# Interface mutations in a minibinder against Thoracicalcarea lysozyme

The target is lysozyme from Thoracicalcarea.

Target sequence: MSAPRLLFTALLAAAAVQLSTQQTTELVSQQCLGCICEASTQCDLSKDCSSGYCGPFLIGNAYFVDSELTAEPEFKDKTLESCTRDPYCAAAVIRKYMAKYPRDCNGDGRQTCSDFAMIHKAGPGGCERNAPHVLKSEYWQRLTRCLNIYKQA

Starting binder sequence: LKEIIKGMNITELKIAIRMLKFILAIYELDGSGSASIKQAVKDTEKTIAMLEKELAKKEKAAAQ

Co-folded model of the target and the binder:
């Protein structure tokens, strides 16, 4: 393993350890969310709602509604756009969605960031079908590159 | 840290900056105010500044 990759991983891990002391119980880690947004839009925090998908994670209305996040008092007044363009709210959508649909897409007995990223892109059904068009997509290439940088599988 | 950043290529620098800015956006909006989160935010802001400086150097060199 090259020294720049090992040291880059240590850099991100050090920052993530400080930030993740508040996040150790989260189903979807901050690093995983970072790679999902990298895969979706290269983490474009200014991404708007053109085409019906919004924000750095390209969340659509069906996904947002199905997460049931607005049933929680903190988020009751959020709309698709106001929530998904706010990284804090968008992260909550994804975490609630993944808690609702636990899947092991590749059948290895673990639920990893790759599984969350597949569910995010293709839904639980696409995960169950092992969606090959997602595996061949630029989304998956960006995801893989991001996970390799900080050594997530 | 400074030597680590000097060894990163343009693609790695851009990804690291985007991920760290995303992480900052979550914690600045969280509003918890704990001392450990505030220190981690400051350390992350410093790291982003170092990465952006090195990225600018490498992009300028590549344009020449």
């Amino acid at each position: 393993m090259s020294a720049p990759r090992l040291l880059f991983t240590a850099l991100l891990a050090a920052a993530a350890v400080q930030l993740s002391t508040q996040q150790t119980t989260e189903l979807v880690s901050q690093q995983c969310l970072g790679c999902i947004c990298e895969a979706s839009t290269q983490c474009d925090l200014s991404k708007d709602c053109s085409s019906g998908y919004c924000g750095p994670f390209l969340i659509g209305n069906a996904y947002f509604v199905d997460s049931e996040l607005t049933a929680e008092p903190e988020f009751k007044d959020k709309t698709l756009e106001s929530c998904t363009r706010d990284p804090y709210c968008a992260a909550a959508v994804i975490r609630k969605y993944m808690a609702k649909y636990p899947r092991d897409c590749n059948g290895d007995g673990r639920q990893t960031c790759s599984d969350f990223a597949m569910i995010h892109k293709a839904g639980p059904g696409g995960c169950e079908r092992n969606a090959p068009h997602v595996l061949k997509s630029e989304y998956w290439q960006r995801l893989t590159r991001c996970l390799n940088i900080y050594k997530q599988a | 840290l400074k030597e680590i950043i000097k060894g990163m290529n343009i693609t790695e620098l851009k990804i690291a900056i985007r991920m760290l800015k995303f992480i900052l956006a979550i914690y600045e909006l969280d509003g918890s105010g704990s001392a450990s989160i505030k220190q981690a935010v400051k350390d992350t802001e410093k790291t982003i500044a170092m990465l952006e400086k090195e990225l600018a150097k490498k992009e300028k060199a590549a344009a020449q």

All structures and outcomes are computed rather than measured, with each predicted complex scored at its interface.

## Phe22 to Ser

The starting design is the first reference. Its Phe22, in the second helix, lies against target Leu33, Gly34, Cys37, Phe57 and Pro87. With Ser here, the mutant is predicted to bind worse and is set aside. It cannot be placed reliably on the target, probably because a small hydroxyl side chain leaves this hydrophobic patch uncovered.

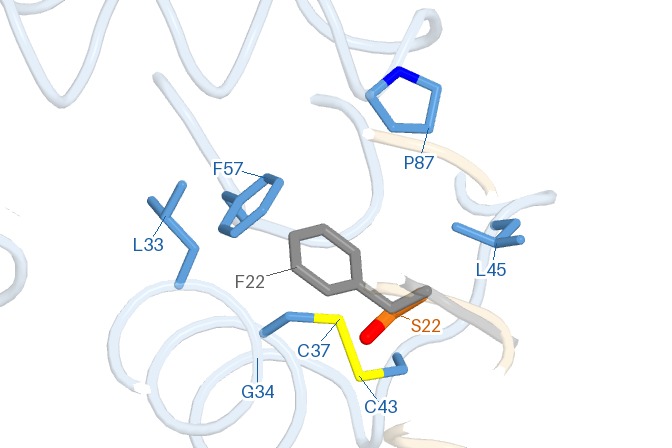
Phe22 (gray) to Ser (orange), with target residues in blue, including Leu33, Cys37, Phe57 and Pro87. These views use one predicted model apiece and draw its polar contacts as dashes; the text follows the consensus of the predictions, so the two can differ.

## Arg18 to Gln

Binder Arg18, also in the second helix, forms a salt bridge with target Glu38, rests against target Gln42 and hydrogen-bonds to its backbone. The Gln mutant underperforms in silico, so Arg stays. No dependable binding mode emerges. Gln is shorter and neutral, and likely cannot reproduce these polar contacts.

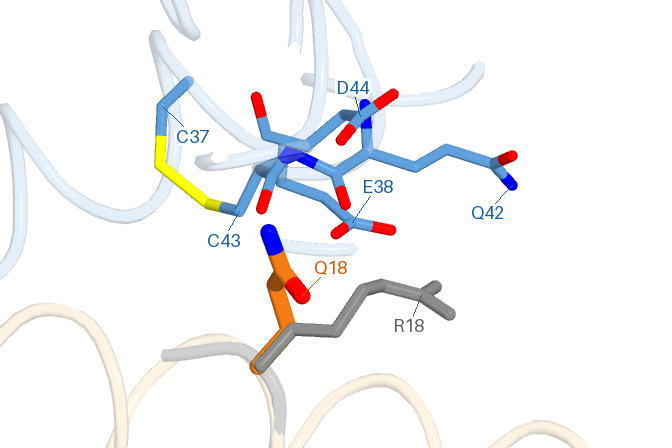
Arg18 to Gln, overlaid on the reference pose, with target Glu38, Gln42 and their neighbors.

## Arg18 to Lys

This mutation puts a different cation at the binder position facing target Glu38 and Gln42. Predicted affinity is lower, and the reference is unchanged. The mutant's placement is too uncertain to assign contacts, but the outcome suggests that positive charge alone does not replace the reach and shape of Arg.

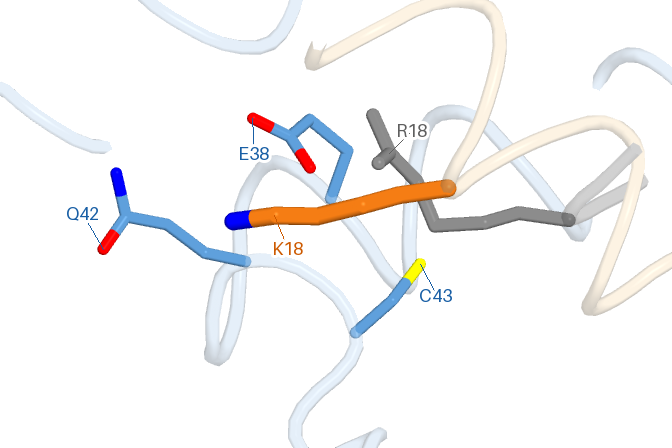
Arg18 to Lys, beside target Glu38, Gln42 and Cys43.

## Tyr27 to Asp

Late in the binder's second helix, Tyr27 touches target Leu19 and Gln30, with hydrogen bonds to Gln30 and the Leu19 backbone. Mutation to Asp is expected to enhance affinity, and this mutant becomes the reference.

Asp27 still touches Leu19 but makes neither hydrogen bond in this model. Elsewhere, binder Phe22 gains contact with target Cys43, and binder Glu28 with target Tyr88. Removing the bulky ring may let the helix settle more favorably.

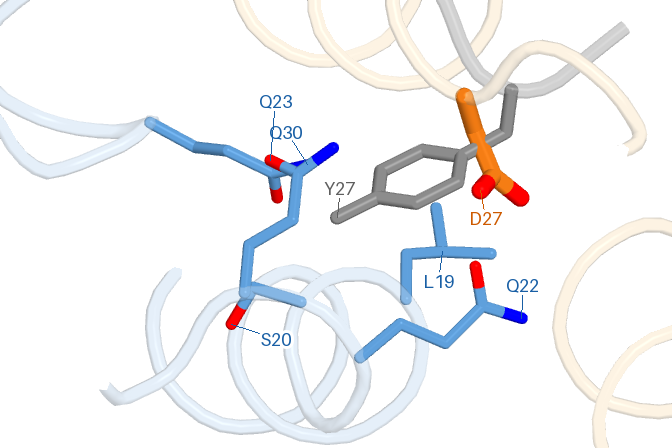
Tyr27 to Asp, with target residues including Leu19, Gln22 and Gln30.

## Thr47 to Ile

Thr47, in the binder's third helix, contacts target Leu11. Replacing it with Ile leaves predicted affinity about the same, and Thr is retained. Ile47 only grazes target Ala10 and Ala14, while binder Met19 picks up target Glu38. The added hydrophobic surface apparently finds little to bury itself against.

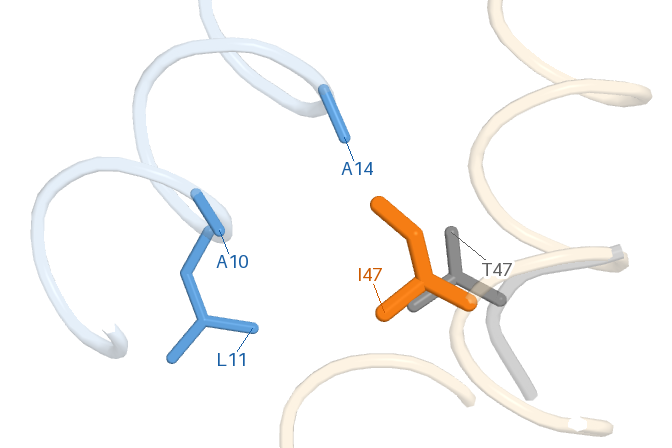
Thr47 to Ile, near target Ala10, Leu11 and Ala14.

## Met19 to Val

From the binder's second helix, Met19 reaches target Gly34, Cys146 and Tyr150, all in helices. The Val mutant is superior by the score and is carried forward with Asp27.

Val19 meets target Leu11 and Gly34 as the binder repositions. Binder Ile15 gains target Glu38 and Cys146, and binder Ile23 gains target Gln30, while binder Leu1, Ala16 and Arg18 lose target Leu11, Phe8 and Cys43, respectively. A compact residue opposite glycine plausibly lets the neighboring isoleucines approach the target.

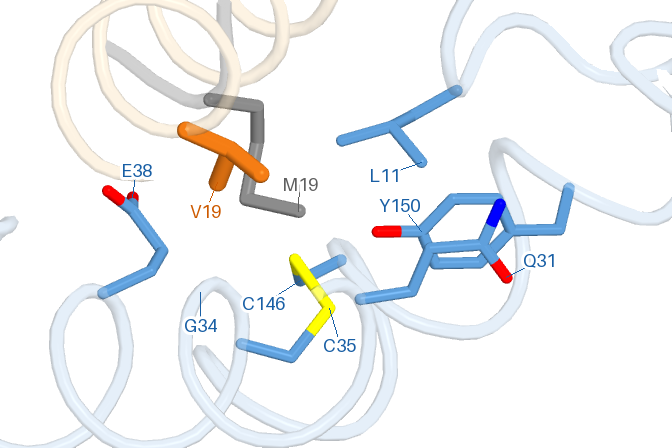
Met19 to Val, with target residues including Leu11, Gly34, Cys146 and Tyr150.

## Ile23 to Phe

Binder Ile23, one helical turn beyond Val19, sits against target Leu11 and Gln30. The Phe mutant performs comparably in silico and is not adopted. In an altered pose, the ring contacts target Leu19, Gln30 and Gln31, but binder Asp27 loses a hydrogen bond to Gln30 that it makes in the current reference. These changes may offset each other.

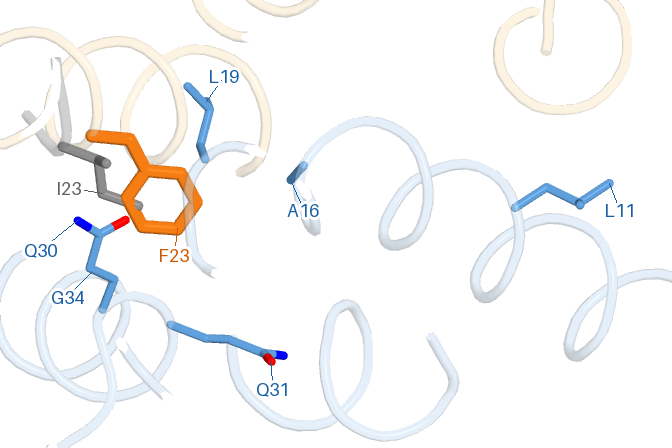
Ile23 to Phe, with target residues including Leu11, Leu19, Gln30 and Gln31.

## Arg18 to Lys, revisited

Lys now replaces Arg18 in the current reference, where Arg still engages target Glu38 and Gln42. The mutant is predicted to bind far worse and is dropped.

Lys keeps both the salt bridge and the backbone hydrogen bond, although the binder moves and the packing against Gln42 disappears. These contacts do not fully explain so large a penalty. The broad, flat guanidinium group of Arg may hold both partners in a geometry that an amine cannot match.

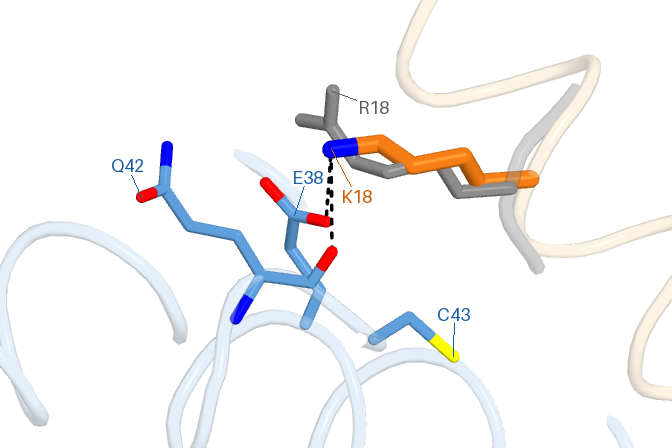
Arg18 to Lys, shown with target Glu38, Gln42 and Cys43.

## Ile23 to Ser

Here a small polar residue replaces binder Ile23, which contacts target Leu11 and Gln30. Predicted binding is essentially unchanged, and Ile remains. The binder shifts, with Ser23 only brushing Gln30. Since Ile, Phe and Ser perform alike, this side chain probably contributes little.

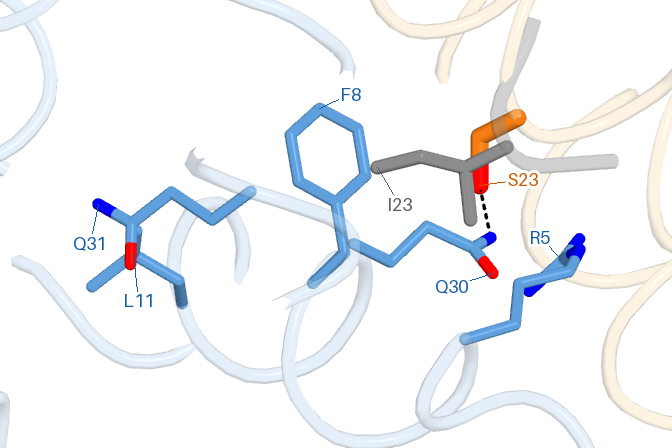
Ile23 to Ser, with target residues including Leu11, Gln30 and Gln31.

## Thr47 to Ile, revisited

In the current reference, binder Thr47 makes only a glancing contact with target Ala10. This time the Ile mutant is inferior by the score, so Thr stays. Ile47 finds no consistent partner in the shifted complex, although binder Ile26 gains target Leu33. The contacts offer no clear cause, but in neither background does Ile appear well buried against the target.

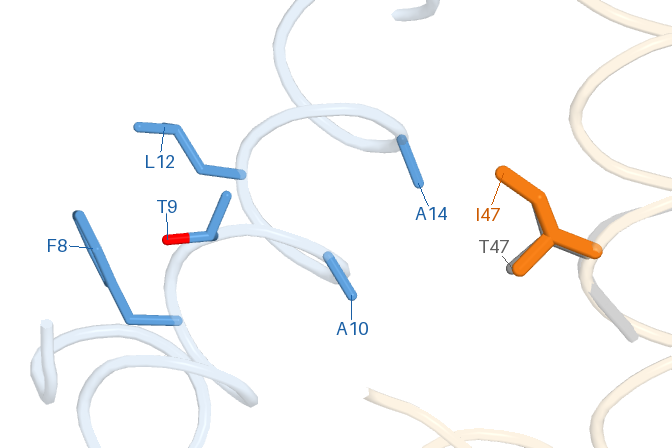
Thr47 to Ile, with target residues including Phe8, Ala10 and Ala14.

## Leu20 to Val

Leu20, in the binder's second helix, touches target Leu11. Shortening it to Val has little effect on predicted affinity, and the reference stands. Val20 has no persistent target contact, while a change in pose brings binder Leu29 against target Pro87. The Leu11 contact seems dispensable or easily compensated.

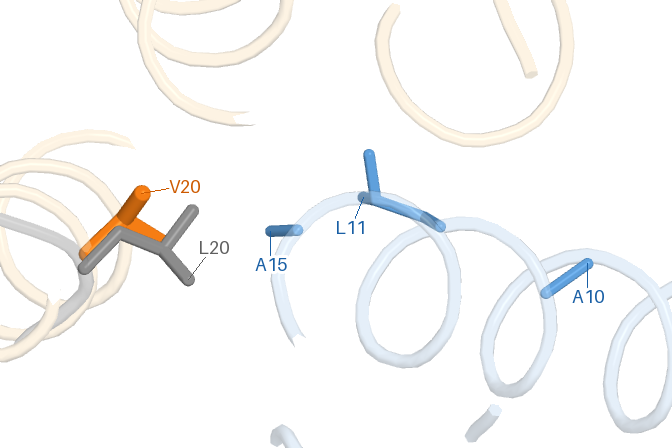
Leu20 to Val, near target Ala10, Leu11 and Ala15.

## Arg18 to Ser

This mutation removes most of the binder side chain that spans target Glu38 and Gln42. It is expected to reduce affinity and is not kept.

Ser18 hydrogen-bonds to Glu38, but the salt bridge and the Gln42 contacts are gone. The binder moves so that its Leu1, Ala40 and Thr44 meet target Leu11, Gln18 and Leu19, respectively. Those additions apparently fail to make up for the loss of Arg.

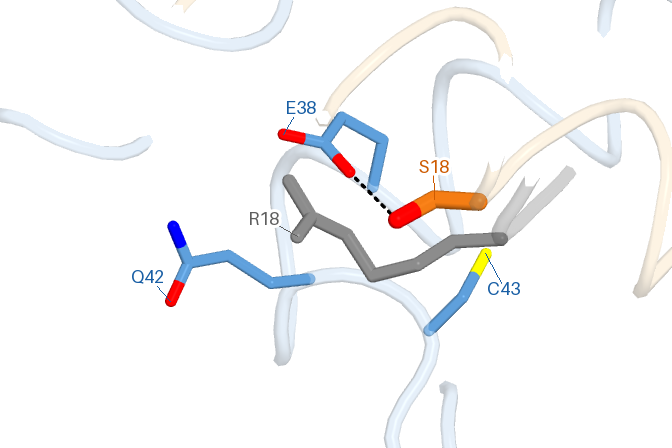
Arg18 to Ser, beside target Glu38, Gln42 and Cys43.

## Arg18 to Tyr

A large aromatic residue with a hydroxyl group replaces binder Arg18 opposite target Glu38 and Gln42. Predicted affinity is far lower, and Arg is retained. The modelling yields no trustworthy arrangement of the complex. A rigid, neutral ring cannot form the salt bridge and may also fit this polar site poorly.

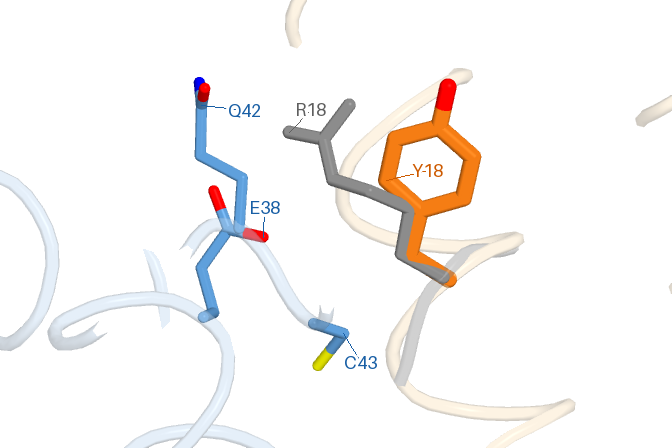
Arg18 to Tyr, with target Glu38, Gln42 and Cys43.

## Phe22 to Leu

Binder Phe22 now lies among target Leu33, Cys37, Cys43, Leu45, Pro56, Phe57 and Pro87. The Leu mutant outperforms the reference in silico and takes its place.

With the pose adjusted, Leu22 contacts a narrower patch formed by Cys37, Cys43 and Phe57. Together with the Ser result, this suggests that the site needs a hydrophobic side chain, and that fit matters more than the extent of contact.

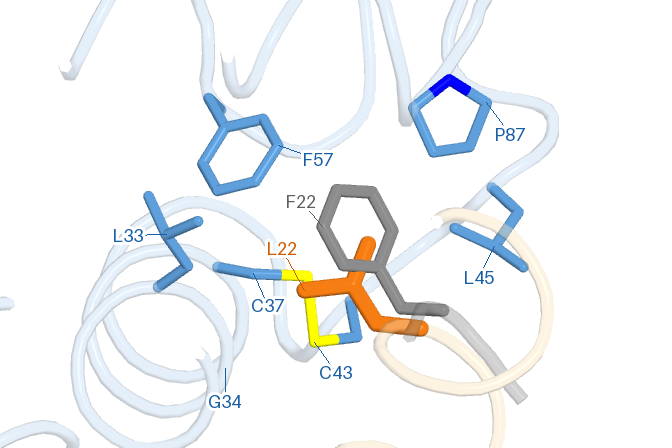
Phe22 to Leu, with target residues including Cys37, Cys43, Leu45 and Phe57.

## Leu20 to Glu

In the new reference, binder Leu20 has no stable partner on the target. The Glu mutant is predicted to bind far better and becomes the reference.

Glu20 hydrogen-bonds to target Tyr150. As the binder shifts, its Ile23 gains target Gln31 and its Ile26 loses target Gln30. The benefit may come from exchanging an unused hydrophobic side chain for a polar one, and this mutant alone cannot show how much the hydrogen bond adds.

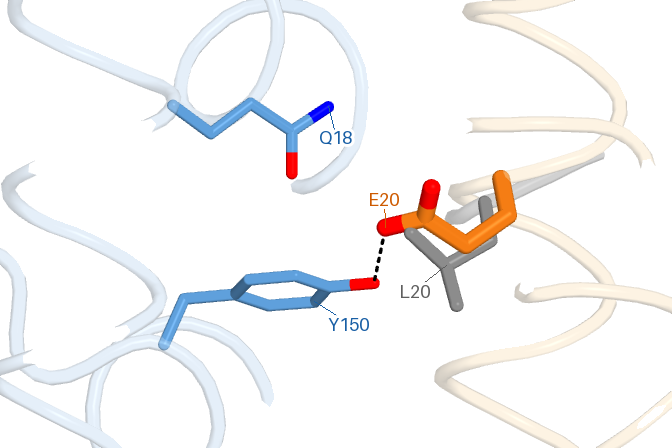
Leu20 to Glu, with target Gln18 and Tyr150.

## Leu29 to Ser

At the end of the binder's second helix, Leu29 rests on target Pro87 and Tyr88. The Ser mutant is about level by the score and is not carried forward. Ser29 skims target Asp86, Pro87 and Tyr88, and binder Ile26 regains target Gln30. Hydrophobic bulk appears optional at this edge of the interface.

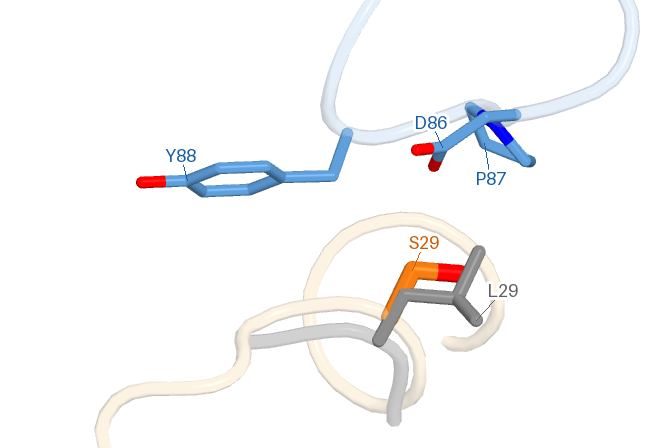
Leu29 to Ser, beside target Asp86, Pro87 and Tyr88.

## Glu20 to Ser

Ser replaces binder Glu20, the hydrogen-bond partner of target Tyr150. The mutant is predicted to bind about as well, and Glu stays. Ser20 makes only marginal contact with Tyr150, and binder Ile23 loses target Gln31.

Neither the charge nor the hydrogen bond therefore seems essential. Because Val resembles Leu here and Ser resembles Glu, polarity is the likelier source of the earlier gain.

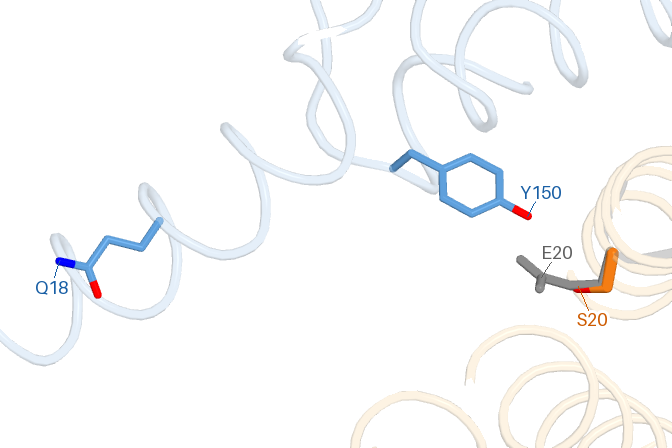
Glu20 to Ser, with target Gln18 and Tyr150.

## Lys38 to Ala

Lys38, in the binder's third helix, makes no sustained contact with the target. Mutation to Ala leaves computed affinity much as it is, and Lys is kept. Although the pose changes, Ala38 is similarly unengaged, as would be expected for a position outside the interface.

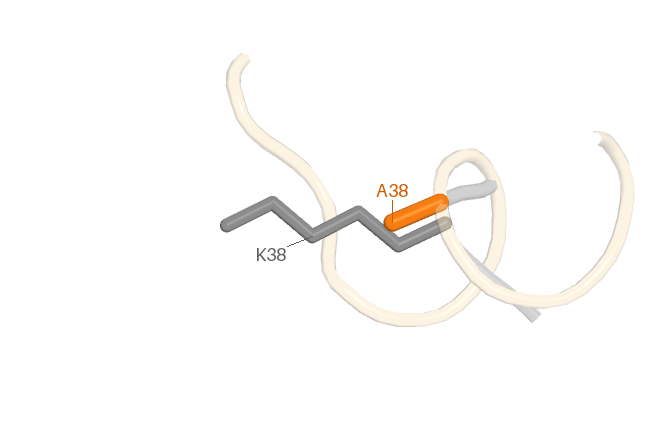
Binder Lys38 to Ala, with no target residue near enough to draw.

## The final design

The best design overall combines Tyr27 to Asp, Met19 to Val, Phe22 to Leu and Leu20 to Glu. It is predicted to bind far better than the starting design, and its interface is modelled with confidence.

Final binder sequence: LKEIIKGMNITELKIAIRVEKLILAIDELDGSGSASIKQAVKDTEKTIAMLEKELAKKEKAAAQ

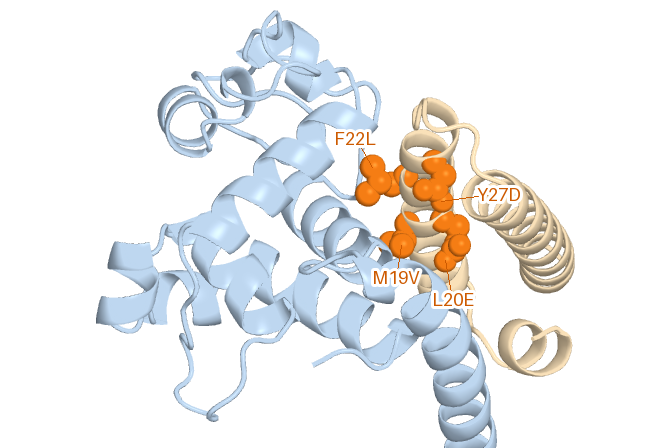
The final complex, with the target pale blue, the binder pale orange and the side chains that differ from the start as orange spheres.

## What the predictions favor against this target

The predictions favor an interface carried by the binder's second helix, anchored at positions 18 and 22. Position 18 calls for Arg, which links target Glu38 to the Gln42 backbone. Position 22 needs a hydrophobic residue against target Cys37, Cys43, Leu45 and Phe57, with Leu preferred over Phe.

Around these anchors, compact Val suits position 19, beside target Gly34 and Tyr150, and polar Glu or Ser suits position 20. Asp is preferred over Tyr at 27, where it hydrogen-bonds to target Gln30 in the final model. Binder Ile15 covers target Glu38, Cys146 and Ile149, and binder Ile26 covers target Pro87, Tyr88 and Ala91, although neither is tested by mutation. Binder positions 23, 29 and 38 tolerate the substitutions tried.

The predictions argue against replacing Arg18, even with Lys, and against Ser at 22. They also disfavor Met at 19, aliphatic residues at 20 and Tyr at 27, while Ile at 47 is neutral at best.